The starting design was an antibody Fv directed at a carrier domain-containing protein from an unclassified Mycobacterium, possibly just one domain of it. All structures and mutation outcomes here were computed, and none was measured.

Target: MDDTSAFVRDTIASYLKIPVTHVTPEKNLDELGMDSLGALEMILTCEEKYGFSLNLDSEEVEIITVADAIGYVSKRVMAATDTA

Starting design: VH: QVQLTESGPGLVAPSQSLSITCTVSGFSLDNFSVHWVRQPPGKGLEWLVVIYFYDEEKYNSALKSRLSISKDNSKSQVFLKMNSLQTDDTAMYYCARSRAMDYWGQGTTLTVSS VL: DIELTQSPATLSVTPGDSVSLSCRASQSVRSNLHWYQQKSHESPRLLIKYANKLESGIPSRFSGSGSGTDFTLSINSVETEDFGMYFCQQSEETPFTFGGGTKLEIK

In silico complex, binder last:
């Protein structure tokens, strides 16, 4: 299992104060109660864990669902690992 | 400004394969998903496939055996391939951005005819 | 597959009338329901996303409501430029199906 997926789900669940079992890939982040501040906190938490910038100053990104959030972080973690 | 443009062969014989290209500008394929949708003449819209910005693909199960999608981020292009074309595949083919499909290309017509 | 049923199939109105178009899903799509306008020989244009969120650049006379299985697109004071086809689409589960459409036409 990809540790990145578990970490992103745990981070979202912790921020929202809900069980991680409710943070499933198909769920819309805003329907779970996630807002733009929560999305920023998720990104910053992931940056701290992985030790590099996850592109906070980038262009608009389509992050609607939990799966999108996982995909966003996972892709950037893989890209950083390939250059390390 | 966001733009999508489809290009394809126009006319194809039955049993052949289709390759259609969606060229995008004003956004990155690393940040947005792209969908393919078709519309037979005078009829409604049929969703075909998506490629997510994180490279996962989802297909219309009725067509999955004949469809493939891929992209080349360096060229800002998304590719649709469809095998074993039949006359009822005749339609306008659109690419569209995002889950809510906020931007559409102008479409490209495919005619499948002997 | 989630079936979307739009009604009425055709709606004939005079400019200035207010109208409501219905979209009903065969199972819950939560709020993952979007509305598009398509004029003759044009690509679809997004009007409303996620049931009730007006897309940037769309006139405020358009609004959406509903959740679960029953959704409504409302147009206050229809203008001549509003005539055409209207489609709903769900993004809850694949295939991301469209409704059959409602034609809005001049009476």
């Amino acid at each position: 299992m990809d540790d990145t997926s578990a970490f992103v789900r745990d981070t979202i669940a912790s921020y929202l104060k809900i069980p991680v079992t409710h943070v499933t890939p198909e769920k819309n982040l805003d329907e779970l109660g996630m807002d733009s501040l929560g999305a920023l906190e998720m990104i910053l938490t992931c940056e701290e864990k992985y030790g590099f910038s996850l592109n906070l100053d980038s262009e608009e990104v389509e992050i609607i669902t939990v799966a999108d959030a996982i995909g966003y972080v996972s892709k950037r973690v893989m890209a950083a690992t390939d250059t390390a | 400004q966001v733009q999508l443009t489809e290009s394809g062969p126009g006319l194809v014989a039955p049993s052949q394969s289709l390759s259609i290209t969606c060229t995008v500008s004003g956004f990155s394929l690393d940040n947005f998903s792209v969908h393919w949708v078709r519309q037979p003449p005078g009829k409604g819209l049929e969703w075909l496939v998506v490629i997510y910005f994180y490279d996962e693909e989802k297909y219309n199960s009725a067509l999955k055996s004949r469809l493939s999608i891929s992209k080349d981020n360096s060229k800002s292009q998304v590719f649709l391939k469809m095998n074993s074309l039949q006359t009822d595949d005749t339609a306008m083919y659109y690419c569209a951005r995002s889950r809510a499909m906020d931007y559409w290309g102008q479409g490209t017509t495919l005619t499948v005819s002997s | 597959d989630i079936e979307l049923t739009q009604s009425p199939a055709t709606l004939s109105v005079t400019p200035g009338d207010s109208v409501s178009l219905s979209c009903r899903a065969s199972q819950s799509v939560r709020s993952n329901l979007h509305w598009y306008q398509q004029k003759s020989h044009e690509s679809p244009r997004l009007l409303i996303k996620y049931a009730n969120k007006l897309e940037s650049g769309i006139p405020s006379r358009f609004s959406g409501s509903g959740s679960g299985t029953d959704f409504t697109l409302s147009i206050n004071s229809v203008e001549t430029e509003d005539f055409g086809m209207y489609f709903c689409q769900q993004s809850e589960e694949t295939p991301f199906t469209f409704g059959g459409g409602t034609k809005l036409e001049i009476k």

Numbering runs sequentially along each chain. Binder residues are marked VH or VL, and unmarked residues belong to the target.

The heavy chain sat across an acidic loop and the helix that follows it. VH Asn31, VH Ser33 and VH Arg99 hydrogen-bonded to Glu62 in the loop, and VH Arg99 also formed salt bridges with Glu62 and Asp68. VH Phe32 lay along the loop, VH Phe53 and VH Tyr54 rested on the helix, and VH Asp30 and VH Asp55 paired with Lys75. On the light chain, VL Tyr50 covered Ile64, VL Asn32 bonded to Asn28, VL Arg30 paired with Glu31, and VL Lys53 with Asp30. This design was the first template, the running best against which each candidate was compared.

## Candidate 1

Introduced together, VH Asp30 to Asn, VH Tyr54 to Ser and VH Arg99 to Phe gave a severely compromised predicted affinity. No reliable pose emerged. The mutations removed the charges that had paired with Lys75, Glu62 and Asp68, along with a ring lying against Ala67, Asp68 and Gly71. Any of these losses could have been responsible.

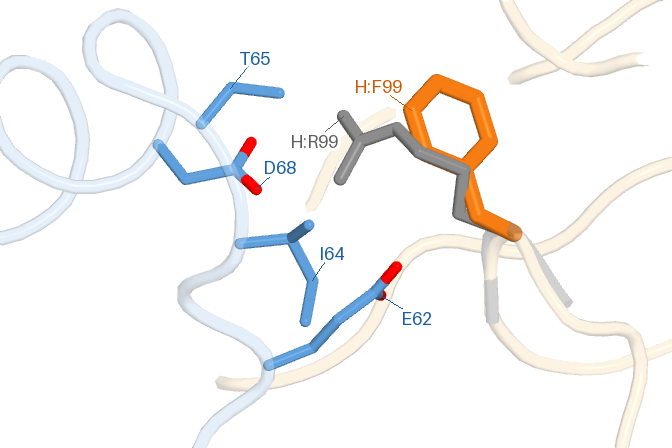
VH Arg99 to Phe, overlaid on the template's pose near Glu62, Ile64 and Asp68, with the old side chain gray, the new one orange and target residues blue. Throughout, dashed lines are the polar contacts of just the one model drawn; only those that persist from model to model count as bonds in the text.

## Candidate 2

With VH Tyr52 to Arg, VH Ala100 to Ser and VL Arg30 to Glu, the variant's predicted affinity decreased. VL Glu30 found a salt bridge with Lys27, but faced a like charge in Glu31, the old arginine's partner. VH Arg52 only grazed Asp68, and VH Ser100 made no lasting contact. The salt bridges from VH Asp55 to Lys75 and VH Arg99 to Asp68 also disappeared, so repulsion was only one possible cause.

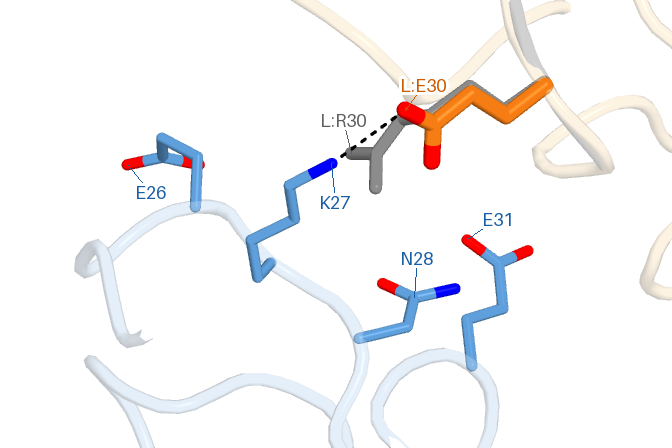
VL Arg30 to Glu, beside Glu26, Lys27, Asn28 and Glu31.

## Candidate 3

VH Asn31 to Ser, VH Ser98 to Lys and VH Arg99 to Tyr were predicted to leave the binder better able to bind the target. In CDR-H3, VH Tyr99 gave up the arginine's salt bridges but kept the backbone hydrogen bond to Glu62, settled against Glu62, Ile64 and Asp68, and hydrogen-bonded to Asp68. VH Lys98 lay along Glu62 and paired with Glu60, where serine had hardly reached the target. VH Ser31 kept the backbone bond to Glu62 but lost the one to Arg76.

A ring adding surface contact, with a positive charge next door, plausibly suited this acidic but partly nonpolar patch. All three mutations entered the template.

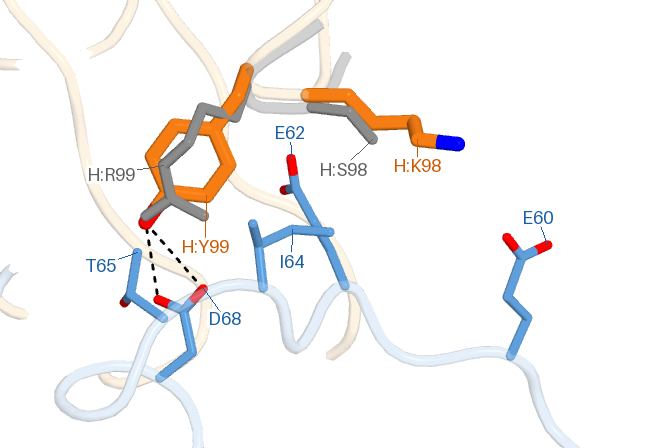
VH Arg99 to Tyr and VH Ser98 to Lys, with Glu60, Glu62, Ile64 and Asp68.

## Candidate 4

The combination of VH Phe32 to Tyr, VH Phe53 to Ser and VL Leu33 to Ile sharply compromised the modelled affinity. The complex could not be placed with confidence. VH Phe53 had covered Val61, Asp68 and Tyr72, a surface that serine is too small to span. That was a likely cause, though VH Phe32 had also lain against Glu60 and Glu62. VL Leu33 had been outside the interface.

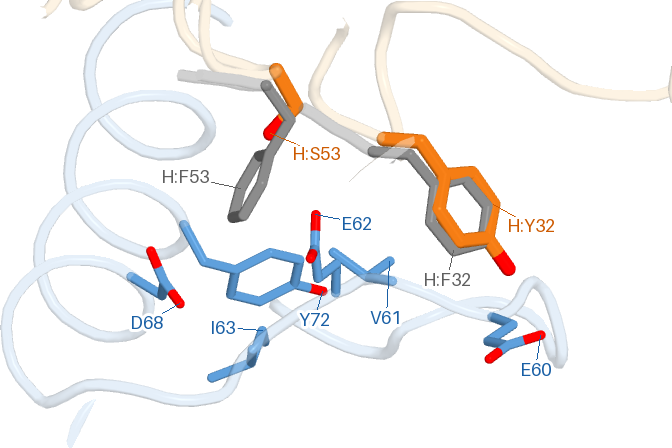
VH Phe53 to Ser and VH Phe32 to Tyr, overlaid on the template's pose near Glu60, Val61, Glu62, Asp68 and Tyr72.

## Candidate 5

For the variant carrying VL Arg30 to Ser and VL Glu92 to Arg, predicted affinity increased. The salt bridge to Glu31 passed from CDR-L1 to CDR-L3: VL Ser30 now just brushed that residue, while VL Arg92 paired with it and leaned against Lys27. VH Ser31 also gained a hydrogen bond to the Glu60 backbone. The exchange may have placed the positive charge better while removing an idle acid near an acidic surface. Both mutations were carried forward.

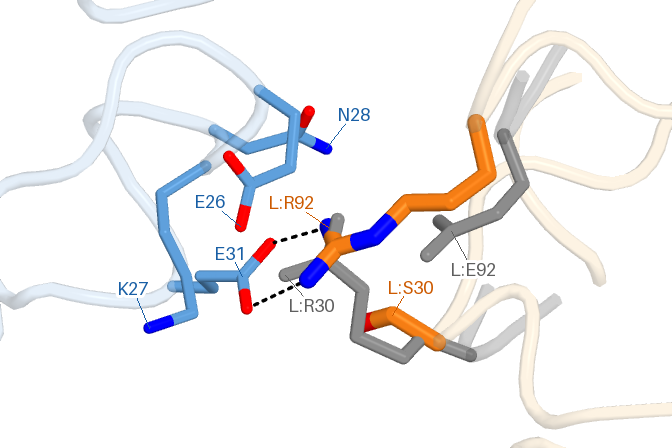
VL Arg30 to Ser and VL Glu92 to Arg, near Lys27 and Glu31.

## Candidate 6

Reverting VH Lys98 to Ser and VH Tyr99 to Arg was expected to leave the binder much less able to bind. VH Arg99 held only the backbone bond to Glu62, without the ring's contacts to Ile64 and Asp68, and VH Ser98 scarcely met Glu62. VH Ser31 also lost its bonds to Glu59 and Glu60. This supported the value of the CDR-H3 pair without separating its members.

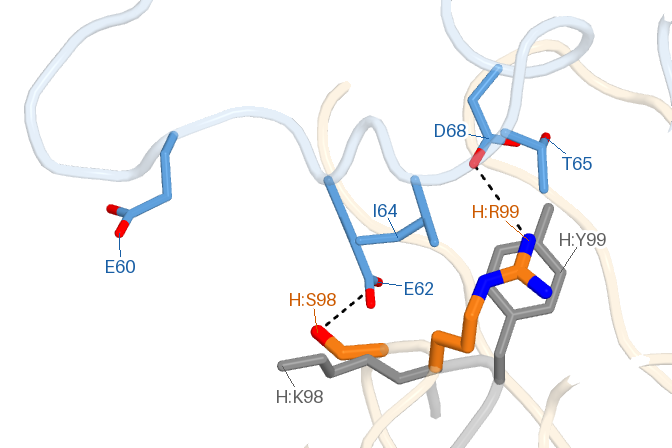
VH Tyr99 to Arg and VH Lys98 to Ser, with Glu60, Glu62, Ile64 and Asp68.

## Candidate 7

Placed in the template, VH Ser33 to Lys, VH Phe53 to His and VL Lys53 to Arg gave a far lower computed affinity. There was no dependable pose to inspect. A long lysine may not have fitted where VH Ser33 bonded closely to Glu62, despite its complementary charge. Histidine also offered a smaller, more polar ring to Val61, Ile63 and Tyr72. VL Lys53 had been only marginally in contact with Asp30.

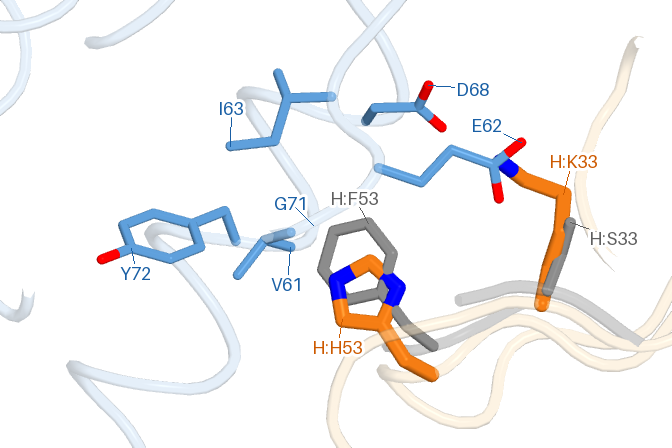
VH Phe53 to His and VH Ser33 to Lys, overlaid on the template's pose near Val61, Glu62, Ile63 and Tyr72.

## Candidate 8

With VH Asp30 to Gln and VH Phe53 to Asn, predicted affinity fell steeply. The binding position was again uncertain. Glutamine could not reproduce the salt bridge to Lys75, and asparagine put a small polar group where a ring had met Val61, Ile63 and Tyr72. Both positions had been changed in earlier candidates that fared as poorly, but neither had been changed alone.

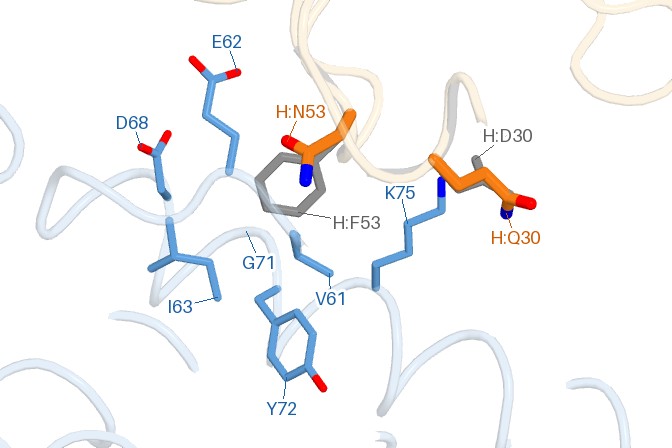
VH Phe53 to Asn and VH Asp30 to Gln, overlaid on the template's pose near Val61, Ile63, Tyr72 and Lys75.

## Candidate 9

VH Ser33 to Asn and VH Tyr52 to Phe were predicted to make the binder better able to bind the target. VH Asn33 bonded to Glu62 through backbone and side chain, as serine had, and VH Phe52 skimmed Asp68 just as tyrosine had. VH Phe53 lost touch with Ile63. The contacts did not explain the gain. Both mutations joined the template.

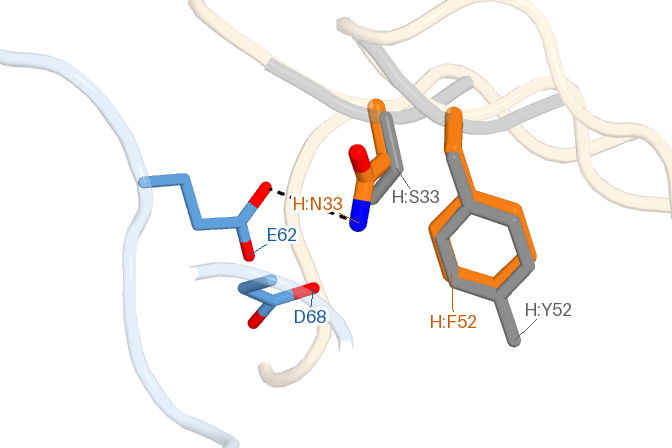
VH Ser33 to Asn and VH Tyr52 to Phe, beside Glu62 and Asp68.

## Candidate 10

Introducing VH Phe32 to Tyr, VH Tyr99 to His and VL Arg92 to Ile compromised the predicted affinity. The binder adopted a different pose. VH His99 lay against Asp30 and Glu31, away from Glu62, while VH Tyr32 had no stable partner. VL Ile92, unable to form the salt bridge to Glu31, lightly touched Met34, Asp35 and Ser36. Changing contacts on both chains at once may have unseated the original arrangement.

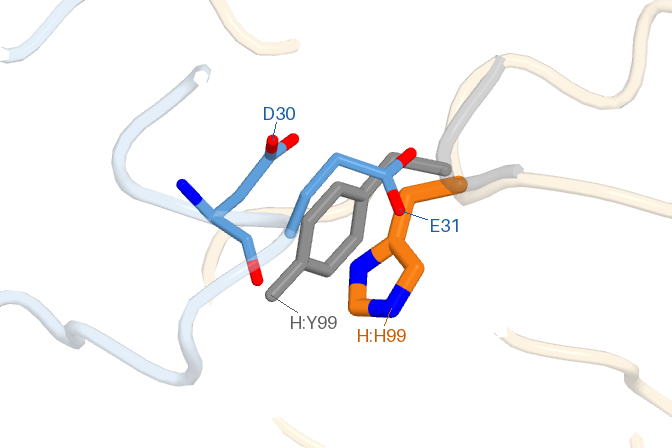
VH Tyr99 to His near Asp30 and Glu31, with the template overlaid on the new pose.

## Candidate 11

When VH Lys98 to Ser and VH Tyr99 to Arg were made in the updated template, modelled affinity decreased greatly. VH Arg99 kept the backbone bond to Glu62 and reached Ile64 and Thr65, but missed Asp68. VH Ser98 made little contact with Glu62. The pose shifted and VL Arg92 lost its salt bridge to Glu31, suggesting that CDR-H3 helped position the light chain too.

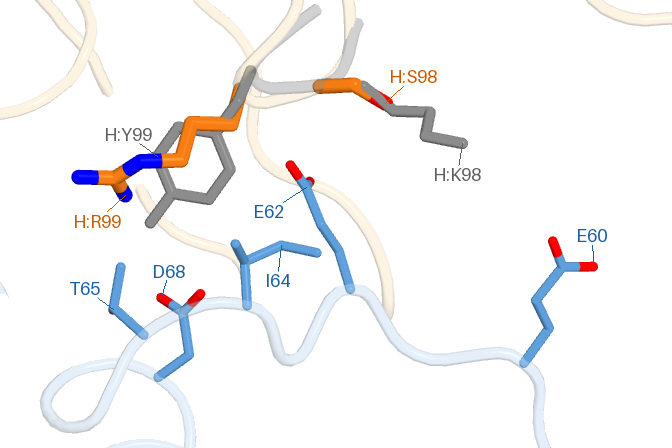
VH Tyr99 to Arg and VH Lys98 to Ser, with Glu60, Glu62, Ile64, Thr65 and Asp68.

## Candidate 12

VH Asn33 to Ser and VH Tyr99 to Arg were expected to leave the binder less able to bind. VH Ser33 preserved the bonds to Glu62, and VH Arg99 touched Ile64 and formed salt bridges with Glu62 and Asp68. However, the tyrosine's broad contact was gone, as was the pairing of VL Arg92 with Glu31. The drop was smaller than in candidate 11, hinting that VH Lys98 mattered, although the two also differed at VH position 33.

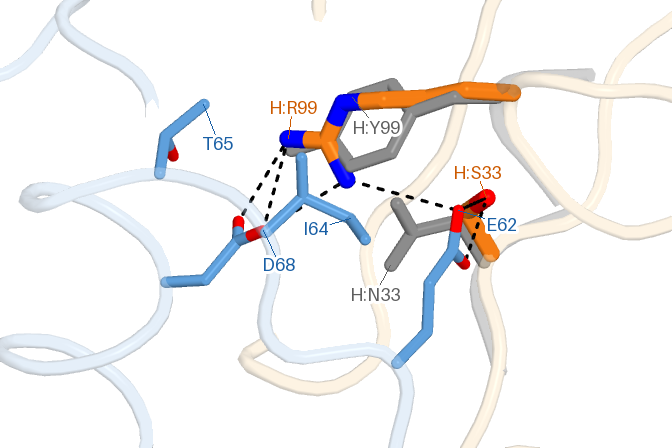
VH Tyr99 to Arg and VH Asn33 to Ser, near Glu62, Ile64 and Asp68.

## Candidate 13

Together, VH Phe32 to Tyr and VH Asn33 to Ser gave a reduced predicted affinity. VH Tyr32 stayed against Glu60 and Glu62 and added a hydrogen bond to Glu60. VH Ser33 still bonded to Glu62, and VH Tyr54 gained a bond to Asp68. These contacts offered no reason for the decline, a reminder that extra hydrogen bonds need not improve a design.

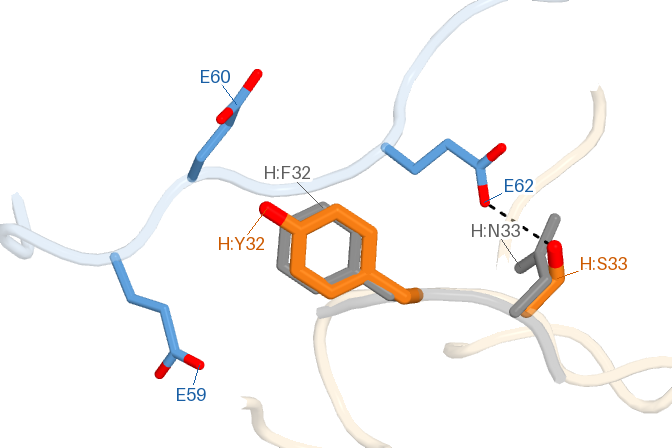
VH Phe32 to Tyr and VH Asn33 to Ser, beside Glu59, Glu60 and Glu62.

## Candidate 14

The computed affinity of the variant with VH Phe32 to Asp and VH Tyr54 to Gln decreased drastically. No trustworthy pose was found. Aspartate put a negative charge where the ring had lain against Glu60 and Glu62, probably causing repulsion. Glutamine also removed the flat surface that VH Tyr54 had presented to Asp68 and Gly71.

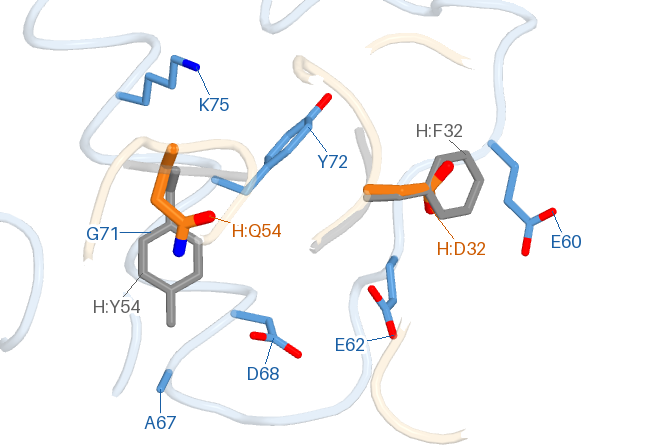
VH Tyr54 to Gln and VH Phe32 to Asp, overlaid on the template's pose near Glu60, Glu62, Asp68 and Gly71.

## Candidate 15

VH Phe53 to Tyr, VH Tyr99 to Asn and VL Ser30 to Gly were predicted to leave the binder far less able to bind. VH Tyr53 remained against Val61 and Tyr72 and added hydrogen bonds to the backbone of Glu62 and Asp68. VL Gly30, like serine, only grazed Glu31. VH Asn99 retained nothing but the backbone bond to Glu62. Losing that ring's contacts with Ile64 and Asp68 was the likeliest cause, though burying a hydroxyl at VH position 53 may also have carried a cost.

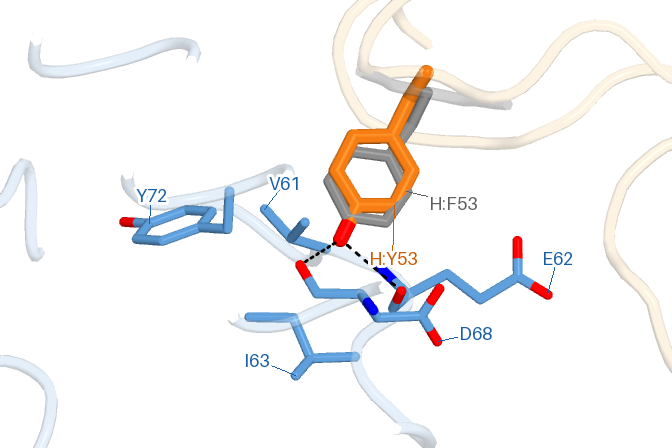
VH Phe53 to Tyr, among Val61, Glu62, Ile63, Asp68 and Tyr72.

## The final design and what the target wanted

Candidate 9 was the best overall, with a confidently modelled interface and a predicted affinity far above the starting design's. It carried VH Ser31, VH Asn33, VH Phe52, VH Lys98, VH Tyr99, VL Ser30 and VL Arg92.

Final design: VH: QVQLTESGPGLVAPSQSLSITCTVSGFSLDSFNVHWVRQPPGKGLEWLVVIFFYDEEKYNSALKSRLSISKDNSKSQVFLKMNSLQTDDTAMYYCARKYAMDYWGQGTTLTVSS VL: DIELTQSPATLSVTPGDSVSLSCRASQSVSSNLHWYQQKSHESPRLLIKYANKLESGIPSRFSGSGSGTDFTLSINSVETEDFGMYFCQQSRETPFTFGGGTKLEIK

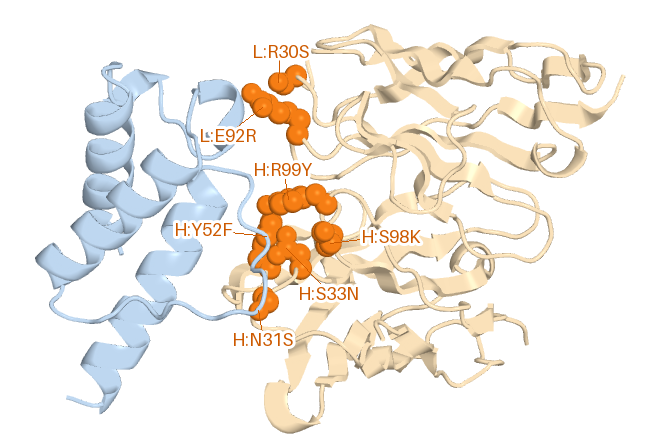
The final complex, with the target pale blue, the binder pale orange and side chains that differ from the start shown as orange spheres.

The predictions favored a binder centered on Glu62, which was held by hydrogen bonds from VH Ser31, VH Asn33 and VH Tyr99 and flanked by VH Lys98. They favored aromatic rings over the loop and helix: VH Phe32 against Glu60 and Glu62, VH Phe53 against Val61 and Tyr72, VH Tyr54 against Asp68 and Gly71, and VH Tyr99 against Ile64 and Asp68. Complementary charges sat at the edges, with VH Asp30 and VH Asp55 at Lys75 and VL Arg92 at Glu31.

Most evidence came from combined mutations, so individual preferences remained inferences. The predictions argued against acids facing Glu31, Glu60 or Glu62, a long side chain at VH position 33, and neutralizing VH Asp30. Most consistently, they argued against replacing the contacting rings with smaller or more polar residues, or VH Tyr99 with arginine, even on so acidic a surface.